# Editing an antibody against a HicB-like antitoxin

The target is a HicB-like antitoxin domain-containing protein from Thermoproteota.

Target sequence: MNERVREFSVVILEDESGGYIAVVPELPGCHTQGDSLDEVIKNVREAIELYLESLSEEEKKELLSRRVVGLQRVKAVA

Starting antibody Fv, with heavy (H:) and light (L:) chains each numbered sequentially: VH: QVQLQQWGAGLLKPSETLSLTCGVYGESLSGNFWSWVRQPPGKRLEWIGEILYIGPTNYHPSLKSRVTISLDMSKNQFSLNLTSVTAADTAVYFCARVDMAKGNSFDPWGQGTLVTVSS VL: DIQMTQSPSFVSASVGDRVTITCRASQGIRSQLAWYQQKPGKAPKLVIYANKPGDSGVPSRFSGSGSGTEFTLTISSLQPEDFATYYCQHSIRHSSFGQGTKLEIK

Predicted complex (target, then binder):
């Protein structure tokens, strides 16, 4: 039960049909879809878990040595 | 209803750059990942990489130094460049949509392009 | 990387037969596995994903089962159009495919 929990940043995008896409910047290739926010969060958690299981211990240490500090919205002239 | 059609040169000499284009018809590039997969003669399908419509790419490590996948949103197309080809790059090349609603499976696929690298 | 191993490599069967093809992953992938049908000179076609039909046009005789590391594709009553090569695939981190199972008419 008390496994070490790590946080990962997830970018959620609206897809063309009104659902959601989740992309994990720290994990290249980790992405999923859901029809609601609750669903896409559930799906991306599973995707992250499977992604991490596919890594060697060396790959996992290298990948987890960095932390995303945050996501910032910035206004700019378009 | 969604169709992918691909084109590009099919005969190359060693050291040249492979360049293929995939046109997407019936839907926008937005909202999906787009992928290239190849199949050497008599061998299994081999994933090359993918691109998300907003830019991020993910490439197979064995090809990463030679491959570029890019988008042209205005033409609703995506492309594959593979530099410094050798005979080992001879294969049928397919573009495909990564269908995230279907577990990131590939559906649909382009028609395939045989690329032969001469010796 | 996750290695995908299919068995058998070849199946020789008659129309009407029940055929089962197996795919094994080198680590658990839960139910995140796809099956494709490929005929000579054609692109693969998605048949099954996560044990569900790829679309409404997939005949009901195709079914997928399994989770974790062992998966099966079953064709309950083989038809002439089902003779093809079948591939399994996962897309965890880097997509990879099994080596294929060629289904031939007996």
């Amino acid at each position: 039960m008390n496994e070490r929990v790590r946080e990962f940043s997830v970018v959620i995008l609206e897809d063309e049909s009104g659902g959601y896409i989740a992309v994990v910047p720290e994990l290249p290739g980790c992405h999923t879809q859901g029809d609601s926010l609750d669903e896409v969060i559930k799906n991306v958690r599973e995707a992250i878990e499977l992604y991490l299981e596919s890594l060697s211990e060396e790959e996992k240490k290298e990948l987890l040595s960095r932390r995303v500090v945050g996501l910032q919205r910035v206004k700019a002239v378009a | 209803q969604v169709q992918l059609q691909q084109w590009g040169a099919g005969l190359l000499k060693p050291s040249e750059t492979l360049s293929l284009t995939c046109g997407v018809y019936g839907e926008s590039l937005s909202g999906n990942f787009w992928s290239w997969v190849r199949q050497p003669p008599g061998k299994r399908l081999e994933w090359i990489g993918e691109i998300l419509y907003i830019g991020p790419t993910n490439y197979h490590p064995s090809l990463k130094s030679r491959v570029t996948i890019s988008l042209d949103m205005s033409k609703n197309q995506f492309s594959l460049n593979l530099t410094s080809v050798t005979a080992a790059d001879t294969a049928v090349y397919f573009c495909a949509r990564v269908d995230m609603a279907k577990g990131n499976s590939f559906d649909p696929w382009g028609q395939g392009t045989l690329v032969t690298v001469s010796s | 990387d996750i290695q995908m191993t299919q068995s058998p490599s070849f199946v020789s069967a008659s129309v009407g037969d029940r055929v089962t093809i197996t795919c094994r992953a080198s680590q658990g992938i839960r139910s995140q596995l796809a099956w494709y049908q490929q005929k000579p000179g054609k692109a693969p076609k998605l048949v099954i994903y996560a044990n569900k039909p790829g679309d409404s046009g997939v005949p009901s005789r195709f079914s997928g089962s399994g989770s974790g590391t062992e998966f099966t594709l079953t064709i309950s009553s083989l038809q002439p159009e089902d003779f093809a090569t079948y591939y399994c695939q996962h897309s965890i981190r880097h997509s990879s495919f099994g080596q294929g199972t060629k289904l031939e008419i007996k």

All structures and binding effects here are model predictions, so experiments might show something different.

## Design 1: H:S28G, H:G31R and L:I92V

Problem: What do H:S28G, H:G31R and L:I92V do to target engagement?

Solution: They probably weaken it. In CDR-H1, H:S28G gives up a faint contact with target E16 (target residues carry no prefix), while H:R31 only grazes D15, S17 and I21. In CDR-L3, the smaller L:V92 still rests on L50. These contacts don't clearly explain the decline. The starting antibody remains the baseline.

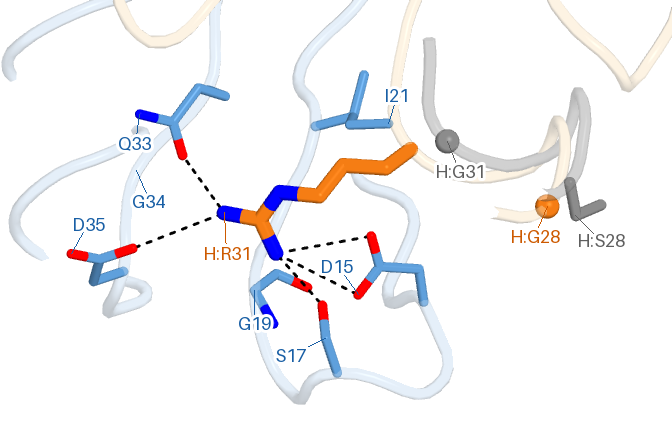
H:G31R and H:S28G near target D15, S17 and I21, with old side chains gray, new ones orange and target residues blue. Each close-up shows one of several predicted models, with close polar atoms joined by dashes; a bond that most other predictions lack is treated as absent in the text.

## Design 2: H:N58L, L:G28W and L:I92S

Problem: Do H:N58L, L:G28W and L:I92S affect how the antibody binds?

Solution: They seem to: predicted binding weakens sharply, and the antibody has no reliable placement. In the baseline, H:N58 in CDR-H2 lies against G29, L:G28 in CDR-L1 skims L50 and E53, and L:I92 packs against L50. Added bulk or lost hydrophobic contact could be responsible.

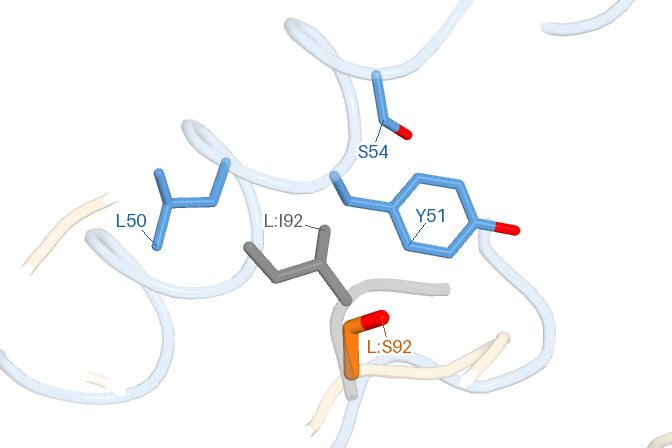
L:I92S, overlaid on the baseline pose, beside target L50, Y51 and S54.

## Design 3: H:N58R, L:G28V and L:I92F

Problem: Are H:N58R, L:G28V and L:I92F likely to strengthen binding?

Solution: No, they probably weaken it greatly, and no convincing complex emerges. The same three positions all grow this time. Phenylalanine keeps L:92 hydrophobic, but its ring may fit poorly against L50, and the other two edits could also cause crowding.

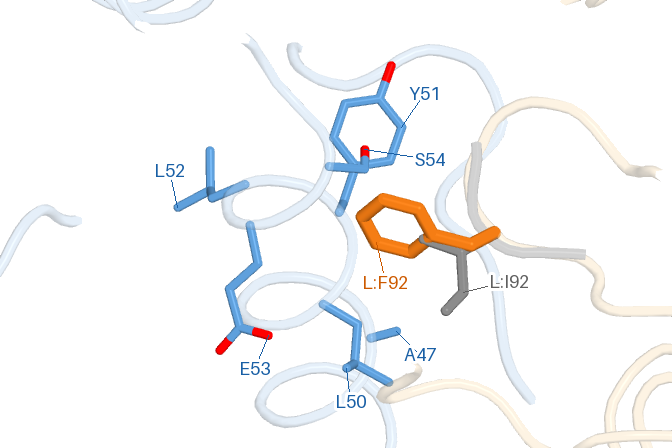
L:I92F, overlaid on the baseline pose, near target A47, L50, Y51 and S54.

## Design 4: H:E50W, H:Y53D and L:I92F

Problem: What consequence would you predict for H:E50W, H:Y53D and L:I92F?

Solution: Probably much weaker engagement, with the pose left uncertain. In CDR-H2, H:E50 hydrogen-bonds to and packs against the target's strand histidine H31, while H:Y53 rests on L13. Tryptophan removes the carboxylate, and aspartate puts charge beside a leucine. Either could hurt, as could L:I92F.

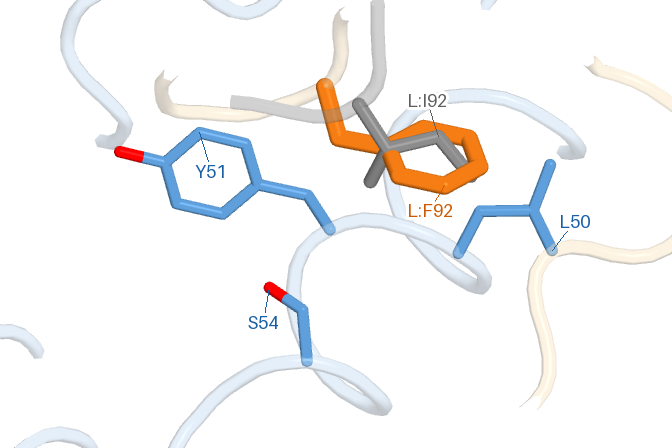
L:I92F with target L50, Y51 and S54.

## Design 5: H:S30F, H:Y53G and L:I92E

Problem: Can you tell whether H:S30F, H:Y53G and L:I92E affect binding?

Solution: They appear to: modelled binding drops steeply, and no dependable pose is found. H:S30 in CDR-H1 only brushes E16, so it has little contact to lose. Glycine removes the ring that covers L13, and glutamate brings charge to L50, plausibly spoiling two hydrophobic contacts together.

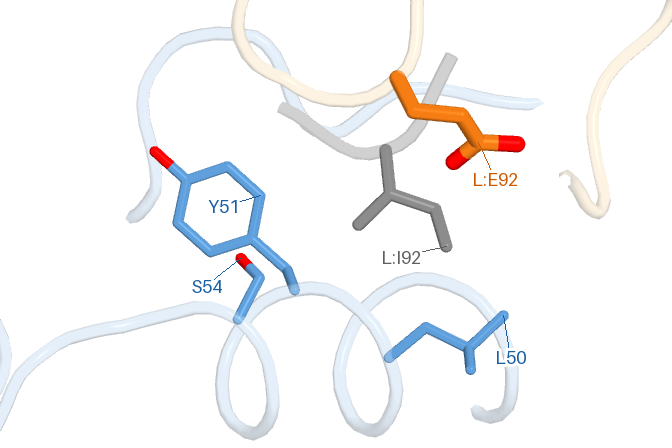
L:I92E beside target L50, Y51 and S54.

## Design 6: H:V98Y, L:G28S and L:R30Q

Problem: Are H:V98Y, L:G28S and L:R30Q likely to tighten binding?

Solution: No, they probably loosen it. In CDR-H3, H:Y98 presses on target H31, which valine hardly reaches. However, H:E50 stops packing there, and H:N104 loses both hydrogen bonds to that histidine, suggesting that the ring disturbs its neighbours.

In CDR-L1, L:Q30 keeps the arginine's contact with L50 but loses its salt bridges to E46 and E49. L:S28 stays peripheral. L:Q27 gains packing on E53 and a hydrogen bond to the L50 backbone, apparently too little to compensate.

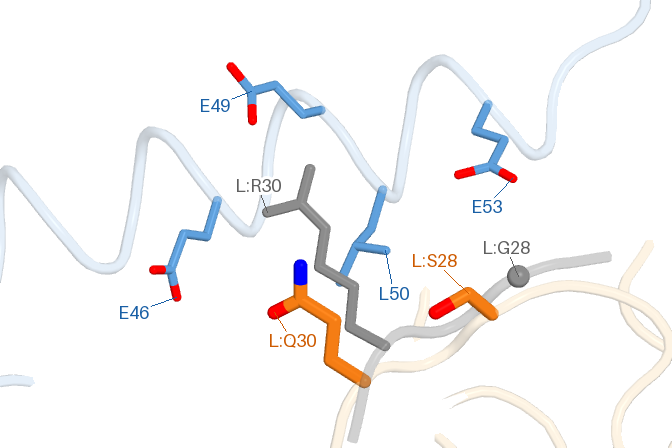
L:R30Q and L:G28S facing target E46, E49, L50 and E53.

## Design 7: H:E50T, H:N58W and H:A101N

Problem: How do you expect H:E50T, H:N58W and H:A101N to change engagement?

Solution: It probably becomes far weaker, with no trustworthy pose. Threonine may be too short to replace the H:E50 bond to H31, and tryptophan may be too large against G29. H:A101 in CDR-H3 has only a glancing contact with Q33. The three effects cannot be separated.

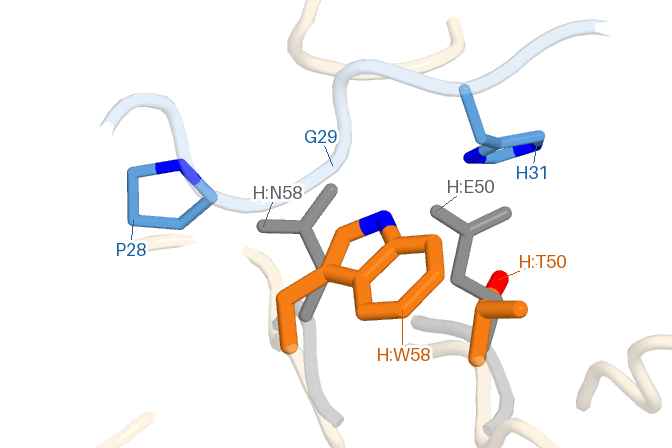
H:N58W and H:E50T near target P28, G29 and H31.

## Design 8: L:R93T

Problem: Does L:R93T affect how the antibody binds?

Solution: It seems to: predicted binding weakens. This CDR-L3 arginine packs against Y51 and L55, hydrogen-bonds to the S54 side chain and backbone, and forms a salt bridge with E59. Threonine keeps only the Y51 contact, suggesting that reach and positive charge are useful here.

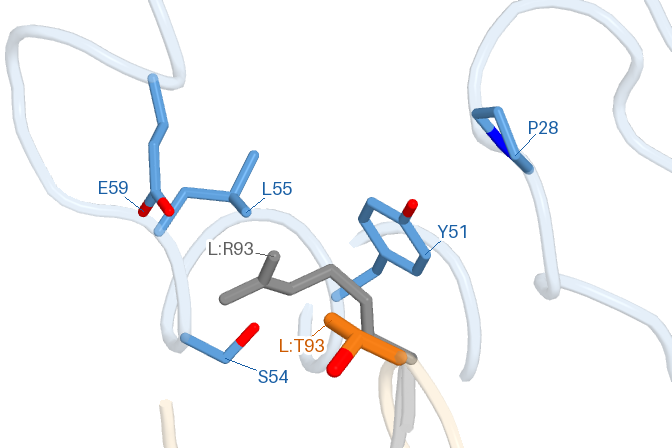
L:R93T among target P28, Y51, S54, L55 and E59.

## Design 9: H:E50H

Problem: Is H:E50H likely to strengthen binding?

Solution: No, it probably weakens it severely, and this edit alone leaves the pose unresolved. Histidine can form hydrogen bonds, but it lacks glutamate's negative charge and flexibility. Target H31 seems to prefer the carboxylate, which also fits the results with tryptophan and threonine.

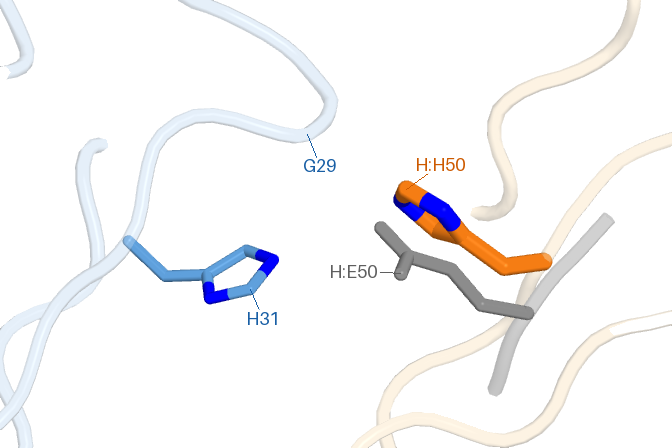
H:E50H next to target G29 and H31.

## Design 10: H:E50L, L:R30E and L:Q32I

Problem: What would you predict for engagement after H:E50L, L:R30E and L:Q32I?

Solution: Probably a large loss, without a credible complex. Leucine cannot hydrogen-bond to H31. In CDR-L1, isoleucine cannot preserve the L:Q32 hydrogen bond to E46, and L:R30E puts negative charge where arginine pairs with E46 and E49. Repulsion may compound the missing bonds.

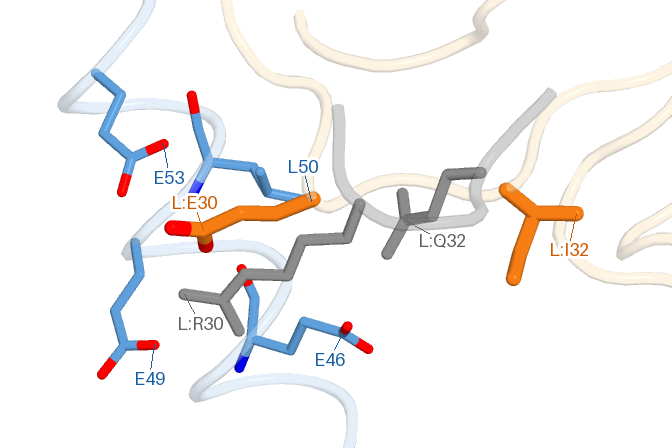
L:R30E and L:Q32I, overlaid on the baseline pose, near target E46, E49, L50 and E53.

## Design 11: H:A101G

Problem: Does H:A101G make a difference to binding?

Solution: It doesn't appear to: predicted binding is about the same. Alanine and glycine both just brush Q33, so the methyl group probably contributes little. The baseline is still the starting antibody.

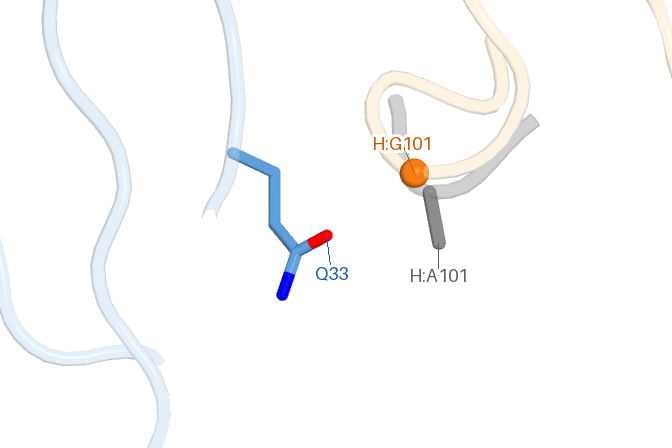
H:A101G beside target Q33.

## Design 12: H:P56D, L:R30S and L:Q32R

Problem: Are H:P56D, L:R30S and L:Q32R likely to strengthen binding?

Solution: Yes, likely. The CDR-L1 arginine effectively moves two positions along. L:S30 gives up packing and salt bridges but hydrogen-bonds to E46. Where L:Q32 bonded to E46 and packed on L50, L:R32 forms a salt bridge with E46, packs against E46 and A47, and hydrogen-bonds to the N43 backbone. Positive charge may be better placed against this acidic helix from here.

In CDR-H2, H:D56 grazes V23, whereas proline has no lasting contact. Elsewhere, L:Q27 gains packing on E53 and hydrogen bonds to the L50 and S54 backbones, while L:R93 loses its bonds to S54. No single edit can take the credit, and all three enter the baseline.

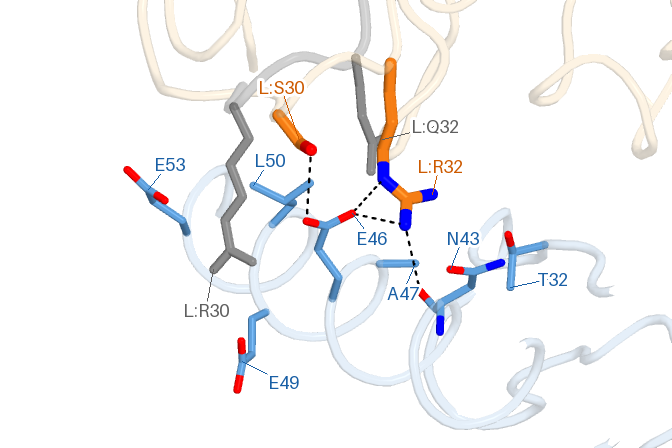
L:Q32R and L:R30S against target N43, E46, A47, E49 and L50.

## Design 13: H:L52F

Problem: What is the consequence of H:L52F for target engagement?

Solution: Probably stronger engagement. In CDR-H2, leucine hardly reaches V23, whereas phenylalanine packs against both V23 and L13. The larger ring likely covers this hydrophobic strand surface more fully. H:L52F joins the baseline.

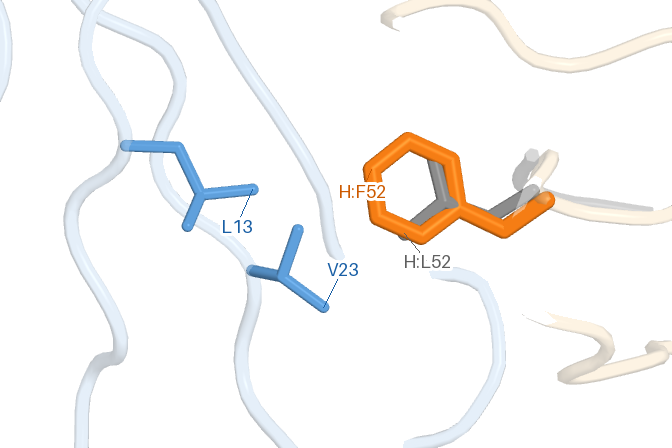
H:L52F with target L13 and V23.

## Design 14: H:E50T, L:I29F and L:R32S

Problem: Do H:E50T, L:I29F and L:R32S affect binding?

Solution: They seem to: computed binding is far weaker, with no settled pose. The edits remove the carboxylate facing H31 and the arginine engaging N43, E46 and A47. They also enlarge L:I29, a CDR-L1 residue that only skims L50. Losing polar anchors on both chains is a plausible cause.

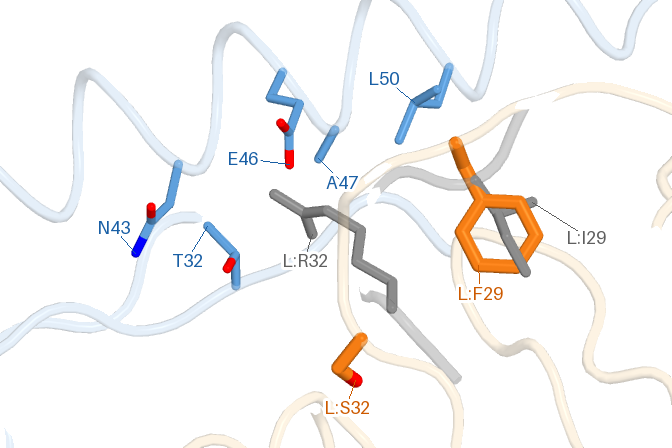
L:R32S and L:I29F, overlaid on the baseline pose, near target N43, E46, A47 and L50.

## Design 15: L:I92S

Problem: Is L:I92S likely to improve binding?

Solution: No, it probably weakens it drastically, and the antibody's placement becomes uncertain. In this baseline, isoleucine packs against both L50 and Y51, which a small polar serine is unlikely to cover. This edit may therefore have been enough to undermine design 2.

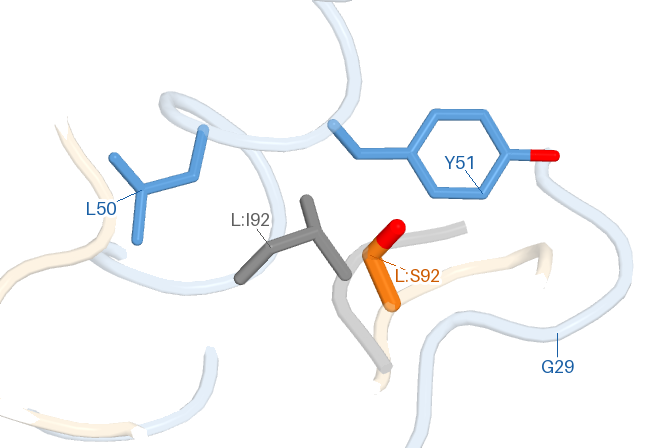
L:I92S, overlaid on the baseline pose, near target G29, L50 and Y51.

## Design 16: L:S30P

Problem: What does L:S30P do to target engagement?

Solution: It probably makes it much weaker, leaving no reliable pose. Proline cannot supply serine's hydrogen bond to E46, and it restricts the backbone. Since arginine and glutamine both allow a pose here, distortion of CDR-L1 may be part of the explanation.

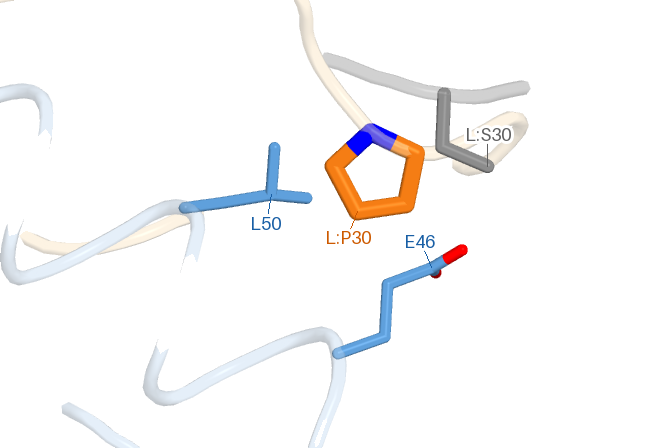
L:S30P, overlaid on the baseline pose, beside target E46 and L50.

## The final design

Design 13 is the best overall, carrying H:L52F, H:P56D, L:R30S and L:Q32R. It is predicted to bind far better than the starting antibody, with moderate confidence in the modelled interface.

Final sequence: VH: QVQLQQWGAGLLKPSETLSLTCGVYGESLSGNFWSWVRQPPGKRLEWIGEIFYIGDTNYHPSLKSRVTISLDMSKNQFSLNLTSVTAADTAVYFCARVDMAKGNSFDPWGQGTLVTVSS VL: DIQMTQSPSFVSASVGDRVTITCRASQGISSRLAWYQQKPGKAPKLVIYANKPGDSGVPSRFSGSGSGTEFTLTISSLQPEDFATYYCQHSIRHSSFGQGTKLEIK

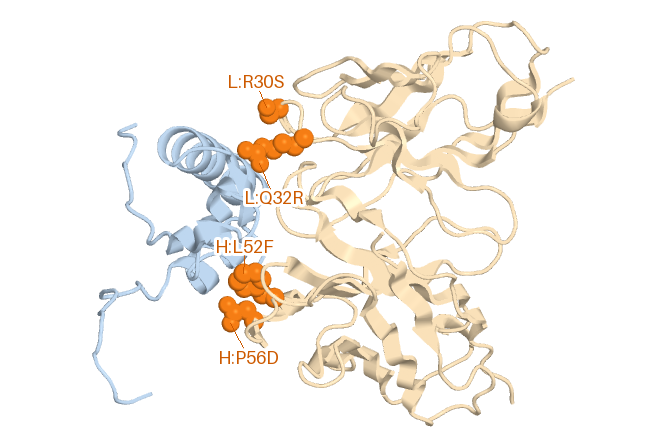
The whole final complex, with the target pale blue, the antibody pale orange and side chains that differ from the start as orange spheres.

## What this target wants

On the target's strands, the predictions favor polar partners for H31 surrounded by hydrophobic packing. H:E50 and H:N104 supply the hydrogen bonds, while H:F33 and H:M100 pack against H31 and, respectively, V23 and I21. An aromatic ring at H:52 covers L13 and V23, and H:N58 rests against the loop at P28 and G29.

Along the helix, they favor arginine at L:32 paired with serine at L:30, both engaging E46. L:92 suits a branched hydrophobic side chain against L50 and Y51, with isoleucine the best seen. L:93 suits a long, positive side chain that reaches Y51, L55 and E59. L:Q27 adds hydrogen bonds to the helix backbone.

The predictions argue against replacing H:E50, shortening L:R93, or putting serine at L:92 or proline at L:30. Bulk at H:58 or H:98, loss of H:Y53 and negative charge facing E46 also look unfavorable, though each appears only alongside other edits.